# A minibinder against a DUF2283 domain-containing protein

The target is a DUF2283 domain-containing protein from Solirubrobacterales bacterium.

Target sequence: MSVTVADIEFAQHHYDDRGDVLYLSVDGYDGHAPSPHADATPEGHGIEWDDKWRVIAMTLVNFKWLIERDGELRITWPDGHVTRDEPFRVLAAAA

Starting binder: SETYYAAMSKPESQASEDLPERVLEKVEEFVEENFDPEEVKYSLMVLIGEAPEDENGNGYSINFILKAESEEITDEIELFIQDILNQ

Computed backbone of the complex, before any changes:
């Protein structure tokens, strides 16, 4: 089932409960190849882009812990805009 | 040629400020010493975020996300990173 974050549709998601990390990836993502571009947010999350600067993956660290602490998962994007009210609470409850 | 991406958040504490940079520099040196740098590409993200306090009172986590062109190269770089972190 797909998940939409900041108007980006991720075809796949996987929660690693050992590390409390949610991985999101687009359809066709190759998890075995280095991504052309990558960056981290101030919150400690990872973003990966393809060679055309389209987002292809996200790594959301301390996922359930942050939602329990803050009631939301804040993401500060490289252009400075901030997203908060995404479907992460539903994903955290289902994980 | 090699490709890498470094990404770091900075916790309120100053204690972890230079560790991601040291890891990235050492990995670059390791790749240059042990592989043909024109034939090895990798990406390494260092994700530092707020976390529950550990047994030492540290309230942040450090996660390394590494991808290289082959599983063999990825494994060798991961082992090297673990050696750095265990020093």
């Amino acid at each position: 089932m797909s998940v939409t974050v900041a108007d980006i549709e991720f075809a796949q998601h996987h929660y690693d409960d050992r590390g409390d990390v949610l991985y999101l990836s687009v359809d066709g993502y190759d998890g075995h190849a280095p991504s052309p571009h990558a960056d981290a947010t101030p919150e400690g999350h990872g973003i990966e882009w393809d060679d055309k600067w389209r987002v292809i993956a996200m790594t959301l660290v301390n996922f359930k812990w942050l939602i329990e602490r803050d009631g939301e998962l804040r993401i500060t994007w490289p252009d400075g805009h901030v997203t908060r009210d995404e479907p992460f609470r539903v994903l955290a409850a289902a994980a | 040629s090699e490709t890498y991406y470094a990404a770091m958040s900075k916790p309120e504490s100053q204690a972890s400020e230079d560790l991601p940079e040291r890891v990235l520099e050492k990995v670059e040196e390791f790749v240059e010493e042990n592989f043909d740098p024109e034939e090895v590409k990798y990406s390494l993200m260092v994700l530092i975020g707020e976390a529950p306090e550990d047994e030492n009172g540290n309230g942040y986590s450090i996660n390394f996300i590494l991808k290289a062109e082959s599983e063999e190269i990825t494994d060798e770089i991961e082992l090297f990173i673990q050696d750095i972190l265990n020093q």

All structures and binding changes described here are predictions of a computational model, not experimental observations.

## The second strand and its neighbors

The first candidate, E32K/V40E/E50K/D83N, is predicted to weaken binding. Only position 50, on the binder's second strand, makes steady contact with the target. Lysine there keeps the backbone hydrogen bond to target Asn62 and rests against target Trp65, but gives up the salt bridge from Glu50 to target Arg69. Placing a positive charge near that arginine is the likeliest cost.

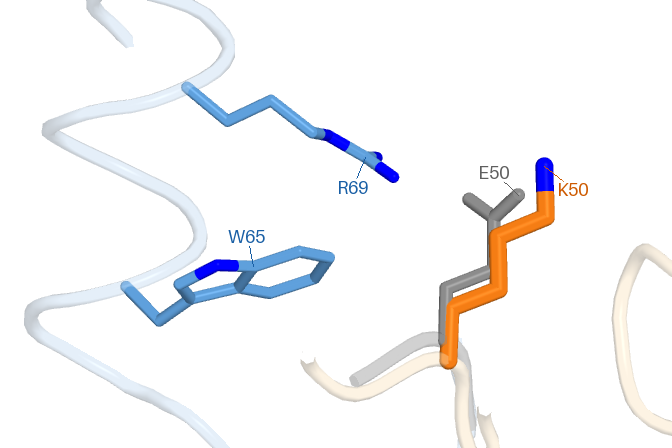
E50K near target Trp65 and Arg69, with the old side chain gray, the new one orange and target residues blue. Only one of the repeated predictions is pictured each time, with dashes for its possible hydrogen bonds; the text goes by what most predictions agree on, which may be fewer bonds.

M8R/I48V ranks better and becomes the best design so far. Binder Met8, on the first strand, only grazes target Ala40, and arginine finds no steady partner. Binder Val48, like the isoleucine before it, lies lightly against target Pro42, Glu43 and Gly44. These contacts do not explain the gain.

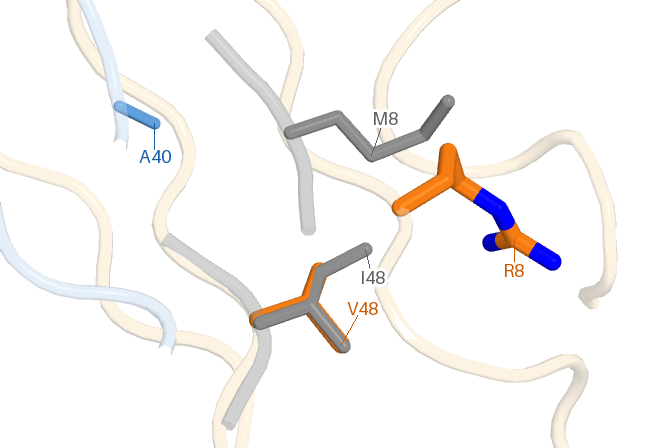
I48V and M8R, with target Ala40.

With L47E/E50T/P52S/N63S, predicted affinity is far lower, and no reliable complex is modelled. Binder Leu47 normally covers a patch formed by target Ala40, Gly44, His45, Gly46, Thr59 and Val61, where burying a carboxylate is probably costly. The candidate also removes the charge that pairs with target Arg69 and the loop proline that sits on target Trp65, so the causes cannot be separated.

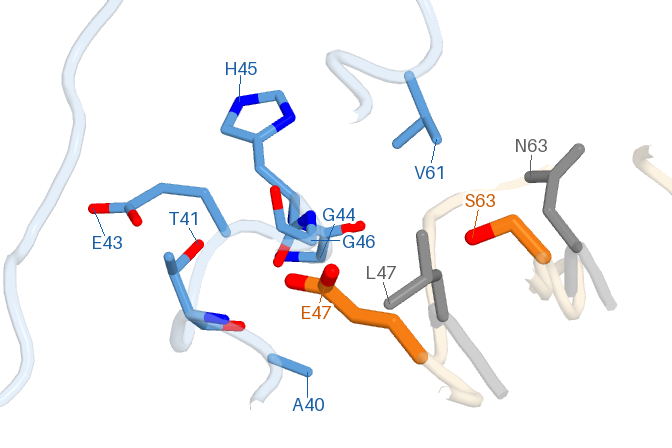
L47E and N63S laid onto the earlier pose, with target Ala40, Gly44, His45, Gly46 and Val61.

L47F/I65R is computed to be unfavorable. Binder Phe47 covers most of the leucine's patch but loses target Ala40. On the binder's third strand, Arg65 replaces packing on target Thr59 with a hydrogen bond, contacts target Tyr23 and forms a salt bridge with target Glu48. The new polar interactions may not repay the cost of stripping water from arginine, or the rigid ring may fit less well than leucine.

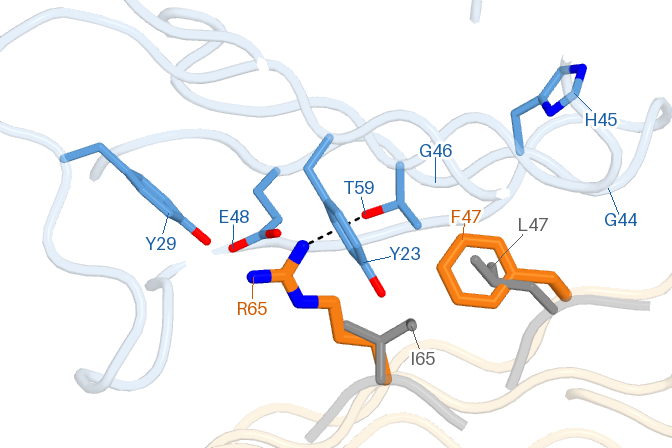
L47F and I65R among target Tyr23, Gly44, His45, Gly46, Glu48 and Thr59.

K41M/P52Q ranks worse. Either residue at binder loop position 41 only brushes target Pro34. Binder Gln52 keeps the proline's contact with target Trp65 and adds hydrogen bonds to target Asp20 and Asn62, but binder Ser61 loses its bond to Asn62, and binder Leu47 its contact with target Gly44. Proline's restraint of the loop may be worth more than the added bonds.

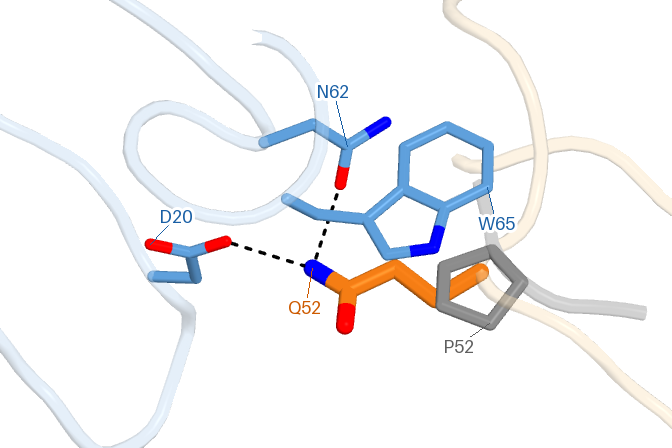
P52Q beside target Asp20, Asn62 and Trp65.

T3N/M45Y/E50Q/P52F is predicted to weaken binding greatly, and the binder shifts on the target. Binder Met45, on the second strand, reaches target Ala38, Gly46 and Glu48, whereas the stiffer tyrosine keeps only Ala38. Binder Gln50 reduces the salt bridge with target Arg69 to a hydrogen bond. Binder Phe52 still meets target Trp65, and binder Asn3 just grazes target Tyr23. Poorer packing and the lost charge could both contribute.

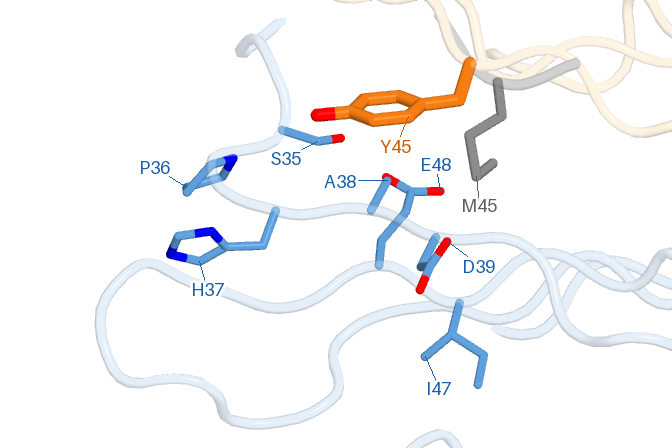
M45Y near target His37, Ala38, Asp39 and Glu48.

## The first and third strands and the target loop

Y5R/A68M leaves predicted affinity about the same and is not carried forward. Arginine at binder position 5, like tyrosine, makes only glancing contact with target Ala38. Binder Met68, on the third strand, gains a backbone-to-backbone hydrogen bond with His32 in a target loop, while binder Leu47 loses target Gly44. The gains and losses may offset each other.

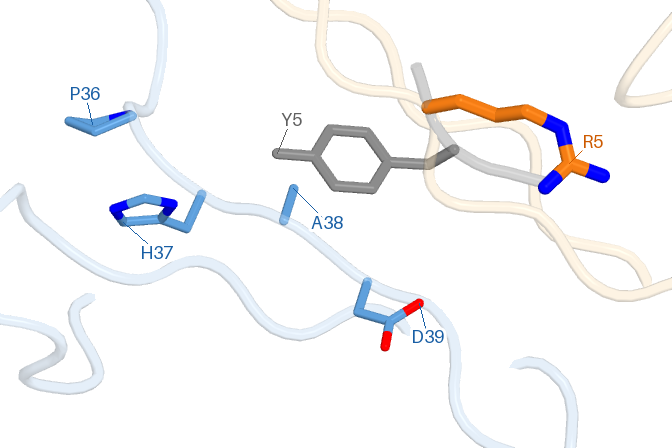
Y5R near target Pro36, His37, Ala38 and Asp39.

L47N/K67L ranks far worse, with no dependable binding arrangement. Binder Lys67 normally forms a salt bridge with target Glu48 and a hydrogen bond with target Tyr29, and leucine can supply neither. Asparagine meanwhile brings a polar amide to the patch that binder Leu47 covers. Each substitution appears to mismatch its surroundings.

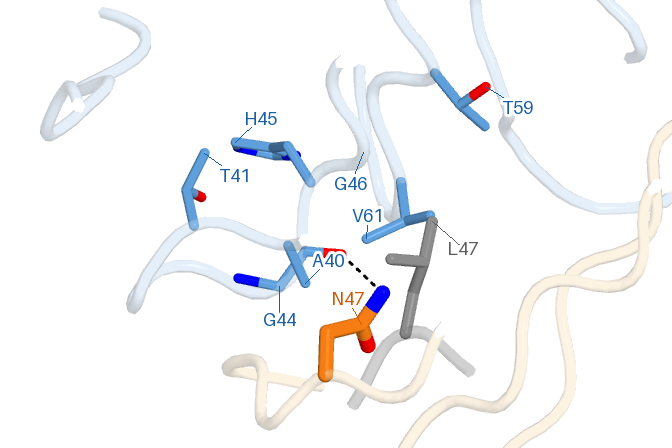
L47N with target Ala40, Gly44, His45, Gly46, Thr59 and Val61.

Predicted affinity is also far lower for L47F/K67M/E69R, whose placement cannot be modelled with confidence. Methionine resembles binder Lys67 in shape but lacks its charged tip, and arginine replaces the binder loop glutamate that lies against target Pro34. Binder Phe47 was compatible with a defined complex in L47F/I65R, which casts suspicion on the other two mutations.

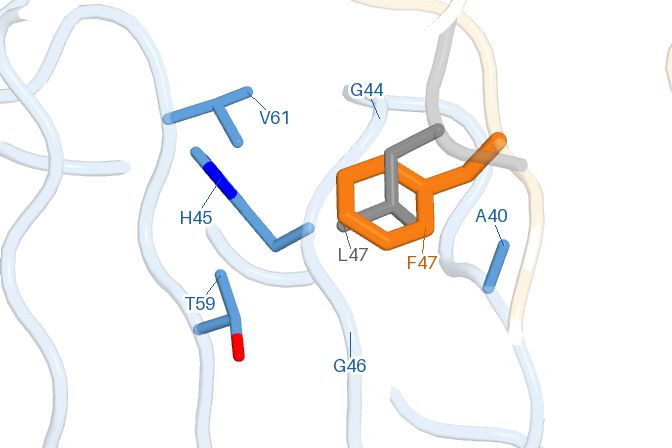
L47F laid onto the earlier pose, with target Ala40, Gly44, His45, Gly46, Thr59 and Val61.

K41I/S43L/V48E/A51I is computed to be strongly unfavorable and gives no trustworthy complex. Binder Ser43, on the second strand, lies against target Pro34 and hydrogen-bonds to the backbone of target Ser35. Leucine adds bulk there and removes the hydroxyl. The other positions make only light contact, although a glutamate at binder position 48 might be repelled by target Glu43.

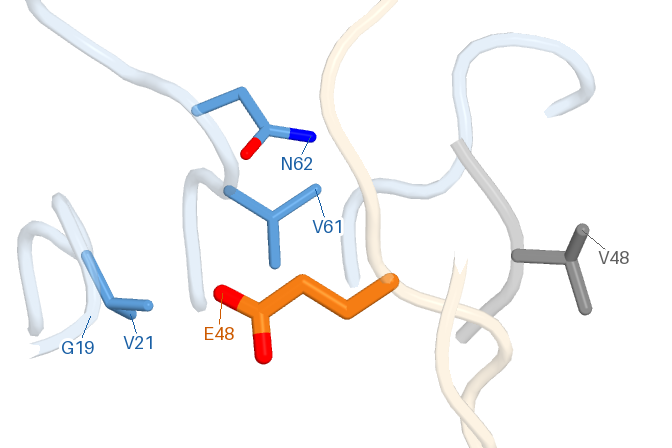
V48E laid onto the earlier pose, with target Gly19, Val21, Val61 and Asn62.

K26E/S61K/N63T/E69D is predicted to strengthen binding and, with M8R/I48V retained, becomes the best design so far. On the third strand, binder Lys61 keeps the serine's hydrogen bond to target Asn62 and also reaches the backbone of target Gly19. Binder Thr63 stays in light contact with target Val61, binder Asp69 eases away from target Pro34, and helical position 26 has no steady partner. Elsewhere, binder Tyr5 gains a hydrogen bond to target Tyr23, and binder Thr3 meets target His32 and Ala33. The lysine's reach may help, as may threonine's preference for strands, but neither is tested alone.

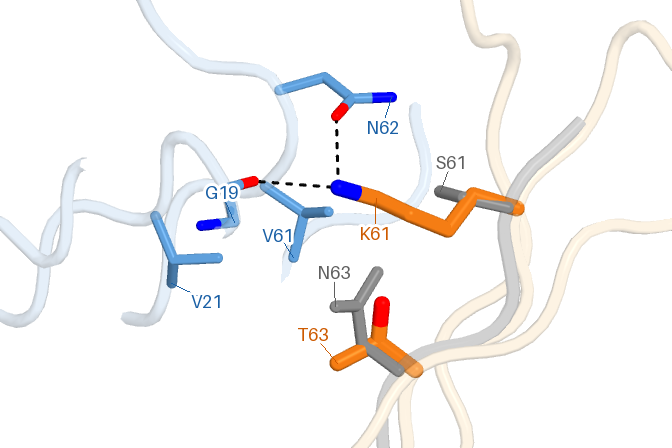
S61K and N63T beside target Gly19, Val21, Val61 and Asn62.

## The helix behind the binding face

I73V/F80L/Q82A ranks better and is carried forward as the best design so far. All three positions lie in the binder's second helix, without steady target contact before or after. The binder's N-terminal segment nevertheless rearranges: Ser1 hydrogen-bonds to target His32, Thr3 moves to target Gly31, and Tyr5 gains packing on target His14 while losing its hydrogen bond to target Tyr23. Any benefit is presumably indirect, perhaps through the way the helix supports the sheet.

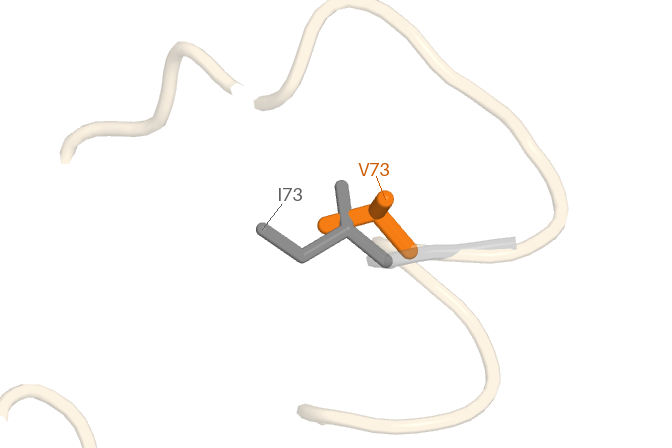
I73V, with the old binder laid onto the new pose and no target residue close enough to draw.

## The edges of the interface

E50H/K67F/D69H is predicted to weaken binding sharply, leaving no reliable complex. It removes the salt bridges from binder Glu50 to target Arg69 and from binder Lys67 to target Glu48, along with the lysine's hydrogen bond to target Tyr29. It also replaces binder Asp69, which now lies against target His32. Largely uncharged rings are probably poor substitutes for these charged groups.

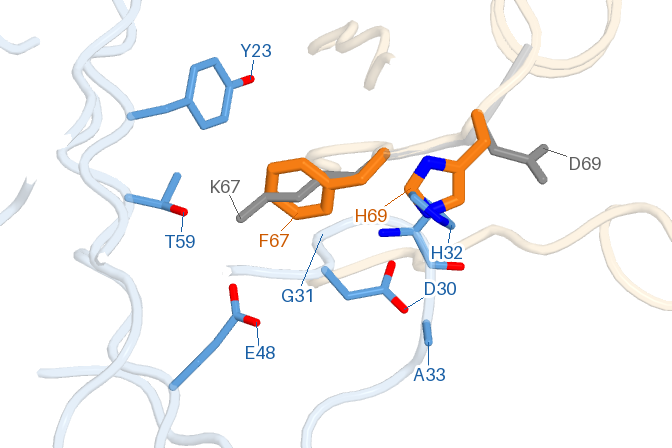
K67F and D69H laid onto the earlier pose, with target Tyr23, Gly31, His32, Ala33 and Glu48.

V48Y/P52Y ranks much worse. Despite their size, binder Tyr48 only skims target Gly44, and binder Tyr52 keeps little of the proline's contact with target Trp65. Binder Tyr42 also loses its backbone hydrogen bond to target His32, and binder Ile65 its packing on target Val21. The added bulk seems to disturb the fit beyond the mutated positions.

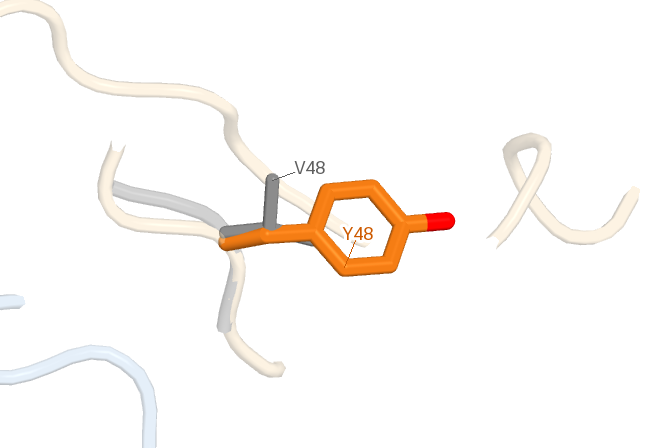
V48Y, with no target residue close enough to draw.

For Y5F/A51I, predicted affinity is far lower. Binder Tyr5 now rests on target His14 and Tyr23, whereas phenylalanine makes no steady contact. Binder Ser1, Thr3 and Lys41 also let go of target Gly31 and His32. Loop position 51 remains in marginal contact with target Asn62 and Trp65. The tyrosine hydroxyl may help position the binder's N-terminal segment, though the isoleucine could share the blame.

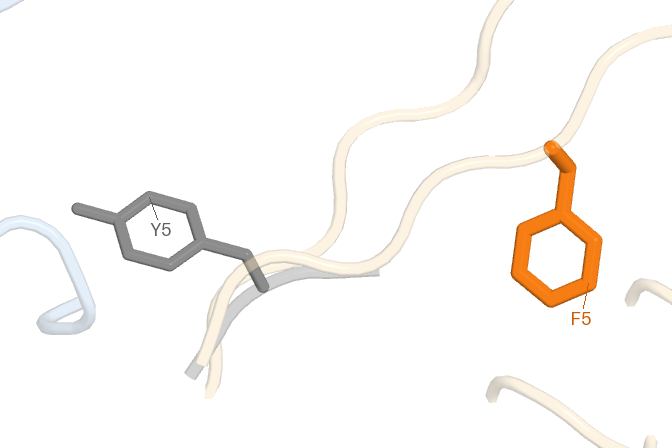
Y5F, with the old binder laid onto the new pose and no target residue close enough to draw.

L47N/P52W/A68S is computed to be highly unfavorable, and the binder changes position. Binder Asn47 only skims the patch that leucine covers, binder Trp52 has no steady contact with target Trp65, and binder Ser68 remains peripheral. The N-terminal contacts with target His14, Gly31 and His32 disappear. The loss of nonpolar packing at both 47 and 52 plausibly unseats the binder.

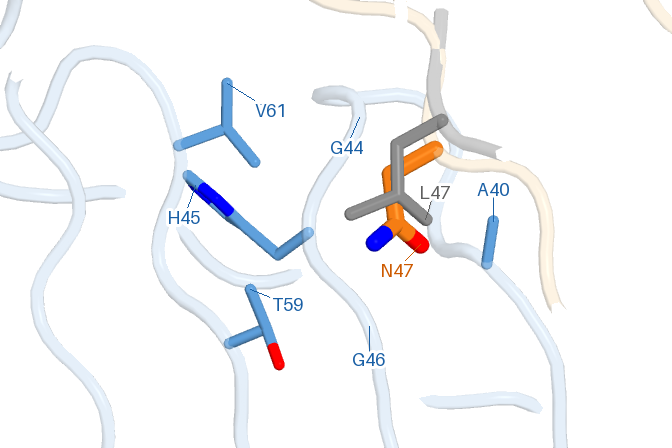
L47N against target Ala40, Gly44, His45, Gly46, Thr59 and Val61.

Y5F/R8K/P52L ranks far worse. Binder Leu52 preserves contact with target Trp65, and binder position 8 still has no steady partner. Binder Phe5 again leaves target His14 and Tyr23, and the same contacts with target Gly31 and His32 vanish as in Y5F/A51I. The repetition points toward Y5F, although losing the proline may add to the cost.

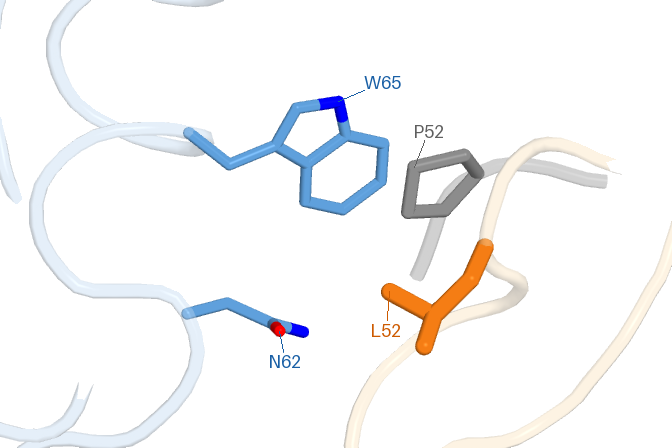
P52L beside target Asn62 and Trp65.

Y5H/E50K is predicted to weaken binding severely, with a shift in the binder's placement. Binder His5 contacts target Val21 and hydrogen-bonds to target Tyr23, but no longer covers target His14, and the binder's contacts with target Gly31 and His32 are lost again. Binder Lys50, as before, trades the salt bridge with target Arg69 for packing on target Trp65. The new contacts apparently cannot compensate for changes at both edges.

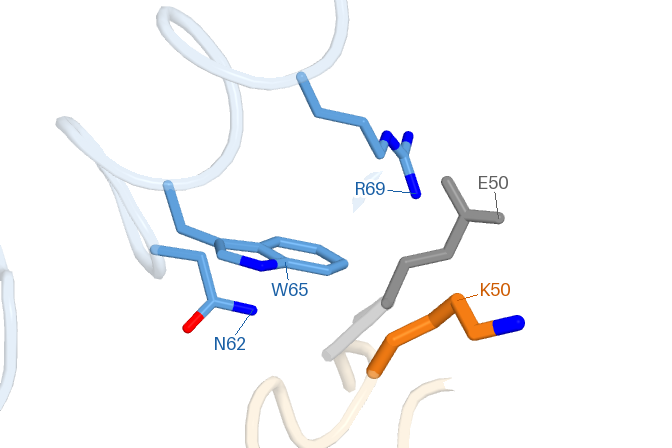
E50K with target Asn62, Trp65 and Arg69.

Predicted affinity is much lower for Y42T/P52I, which also moves on the target. Binder Thr42, on the second strand, loses the backbone hydrogen bond to target His32 and merely brushes target Pro34 and Ser35. Binder Ile52 contacts target Asn62 and Trp65, but the N-terminal contacts fall away. Since the lost bond at 42 involves backbone atoms, the tyrosine side chain may act by positioning the strand.

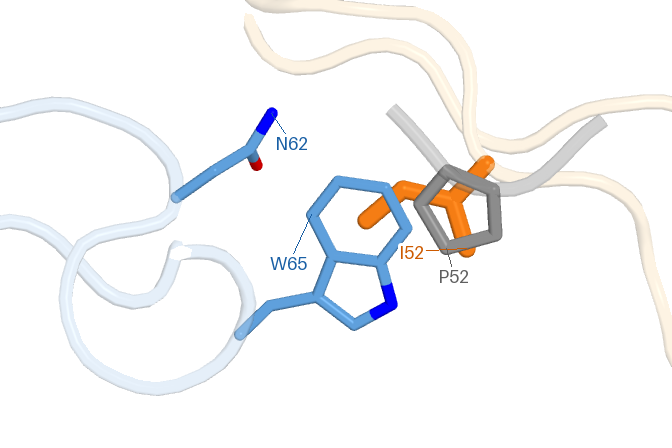
P52I beside target Asn62 and Trp65.

## The interface as a whole

The best design overall adds M8R/I48V, K26E/S61K/N63T/E69D and I73V/F80L/Q82A to the starting binder. It ranks far better than the start, and its interface is predicted with confidence.

Final binder: SETYYAARSKPESQASEDLPERVLEEVEEFVEENFDPEEVKYSLMVLVGEAPEDENGNGYKITFILKADSEEVTDEIELLIADILNQ

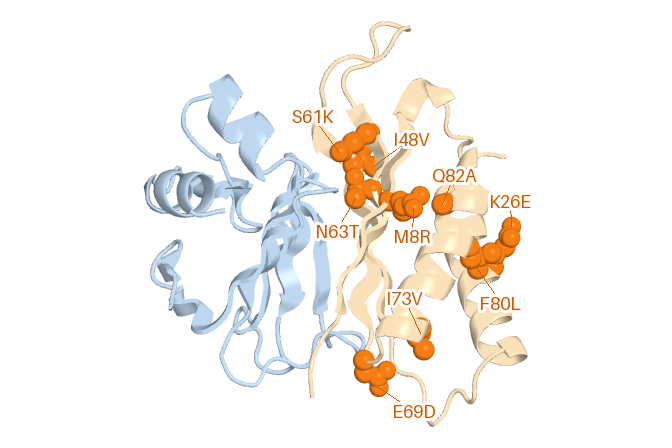
The final complex, with the target pale blue, the binder pale orange and side chains that differ from the start as orange spheres.

The predictions favor a binder sheet with a nonpolar center and complementary charges on either side. Binder position 47 suits leucine, covering target Ala40, Gly44, His45, Gly46 and Thr59. Nearby, flexible Met45 lies against target Glu48, and Ile65 against target Val21, Tyr23 and Thr59. Binder position 50 favors an acidic side chain for target Arg69, and position 67 a lysine for target Glu48 and Tyr29.

At one edge, the predictions favor binder Pro52 against target Trp65, with Lys61 reaching target Asn62 and Thr63 resting on target Val61. At the other, they favor binder Tyr42 and a small, polar Ser43 beside the target's Gly31–His32 loop. Binder Tyr5 appears to matter once it is seated on target His14 and Tyr23, although it was replaceable while it only grazed the target.

The predictions disfavor polar or aromatic residues at binder position 47, loss of the charge at 50 or 67, and any tested replacement of Pro52. Because every candidate combines mutations, these preferences are inferences, best supported where they recur. The computed gains all come from leaving those positions intact and changing residues at the rim or away from the target.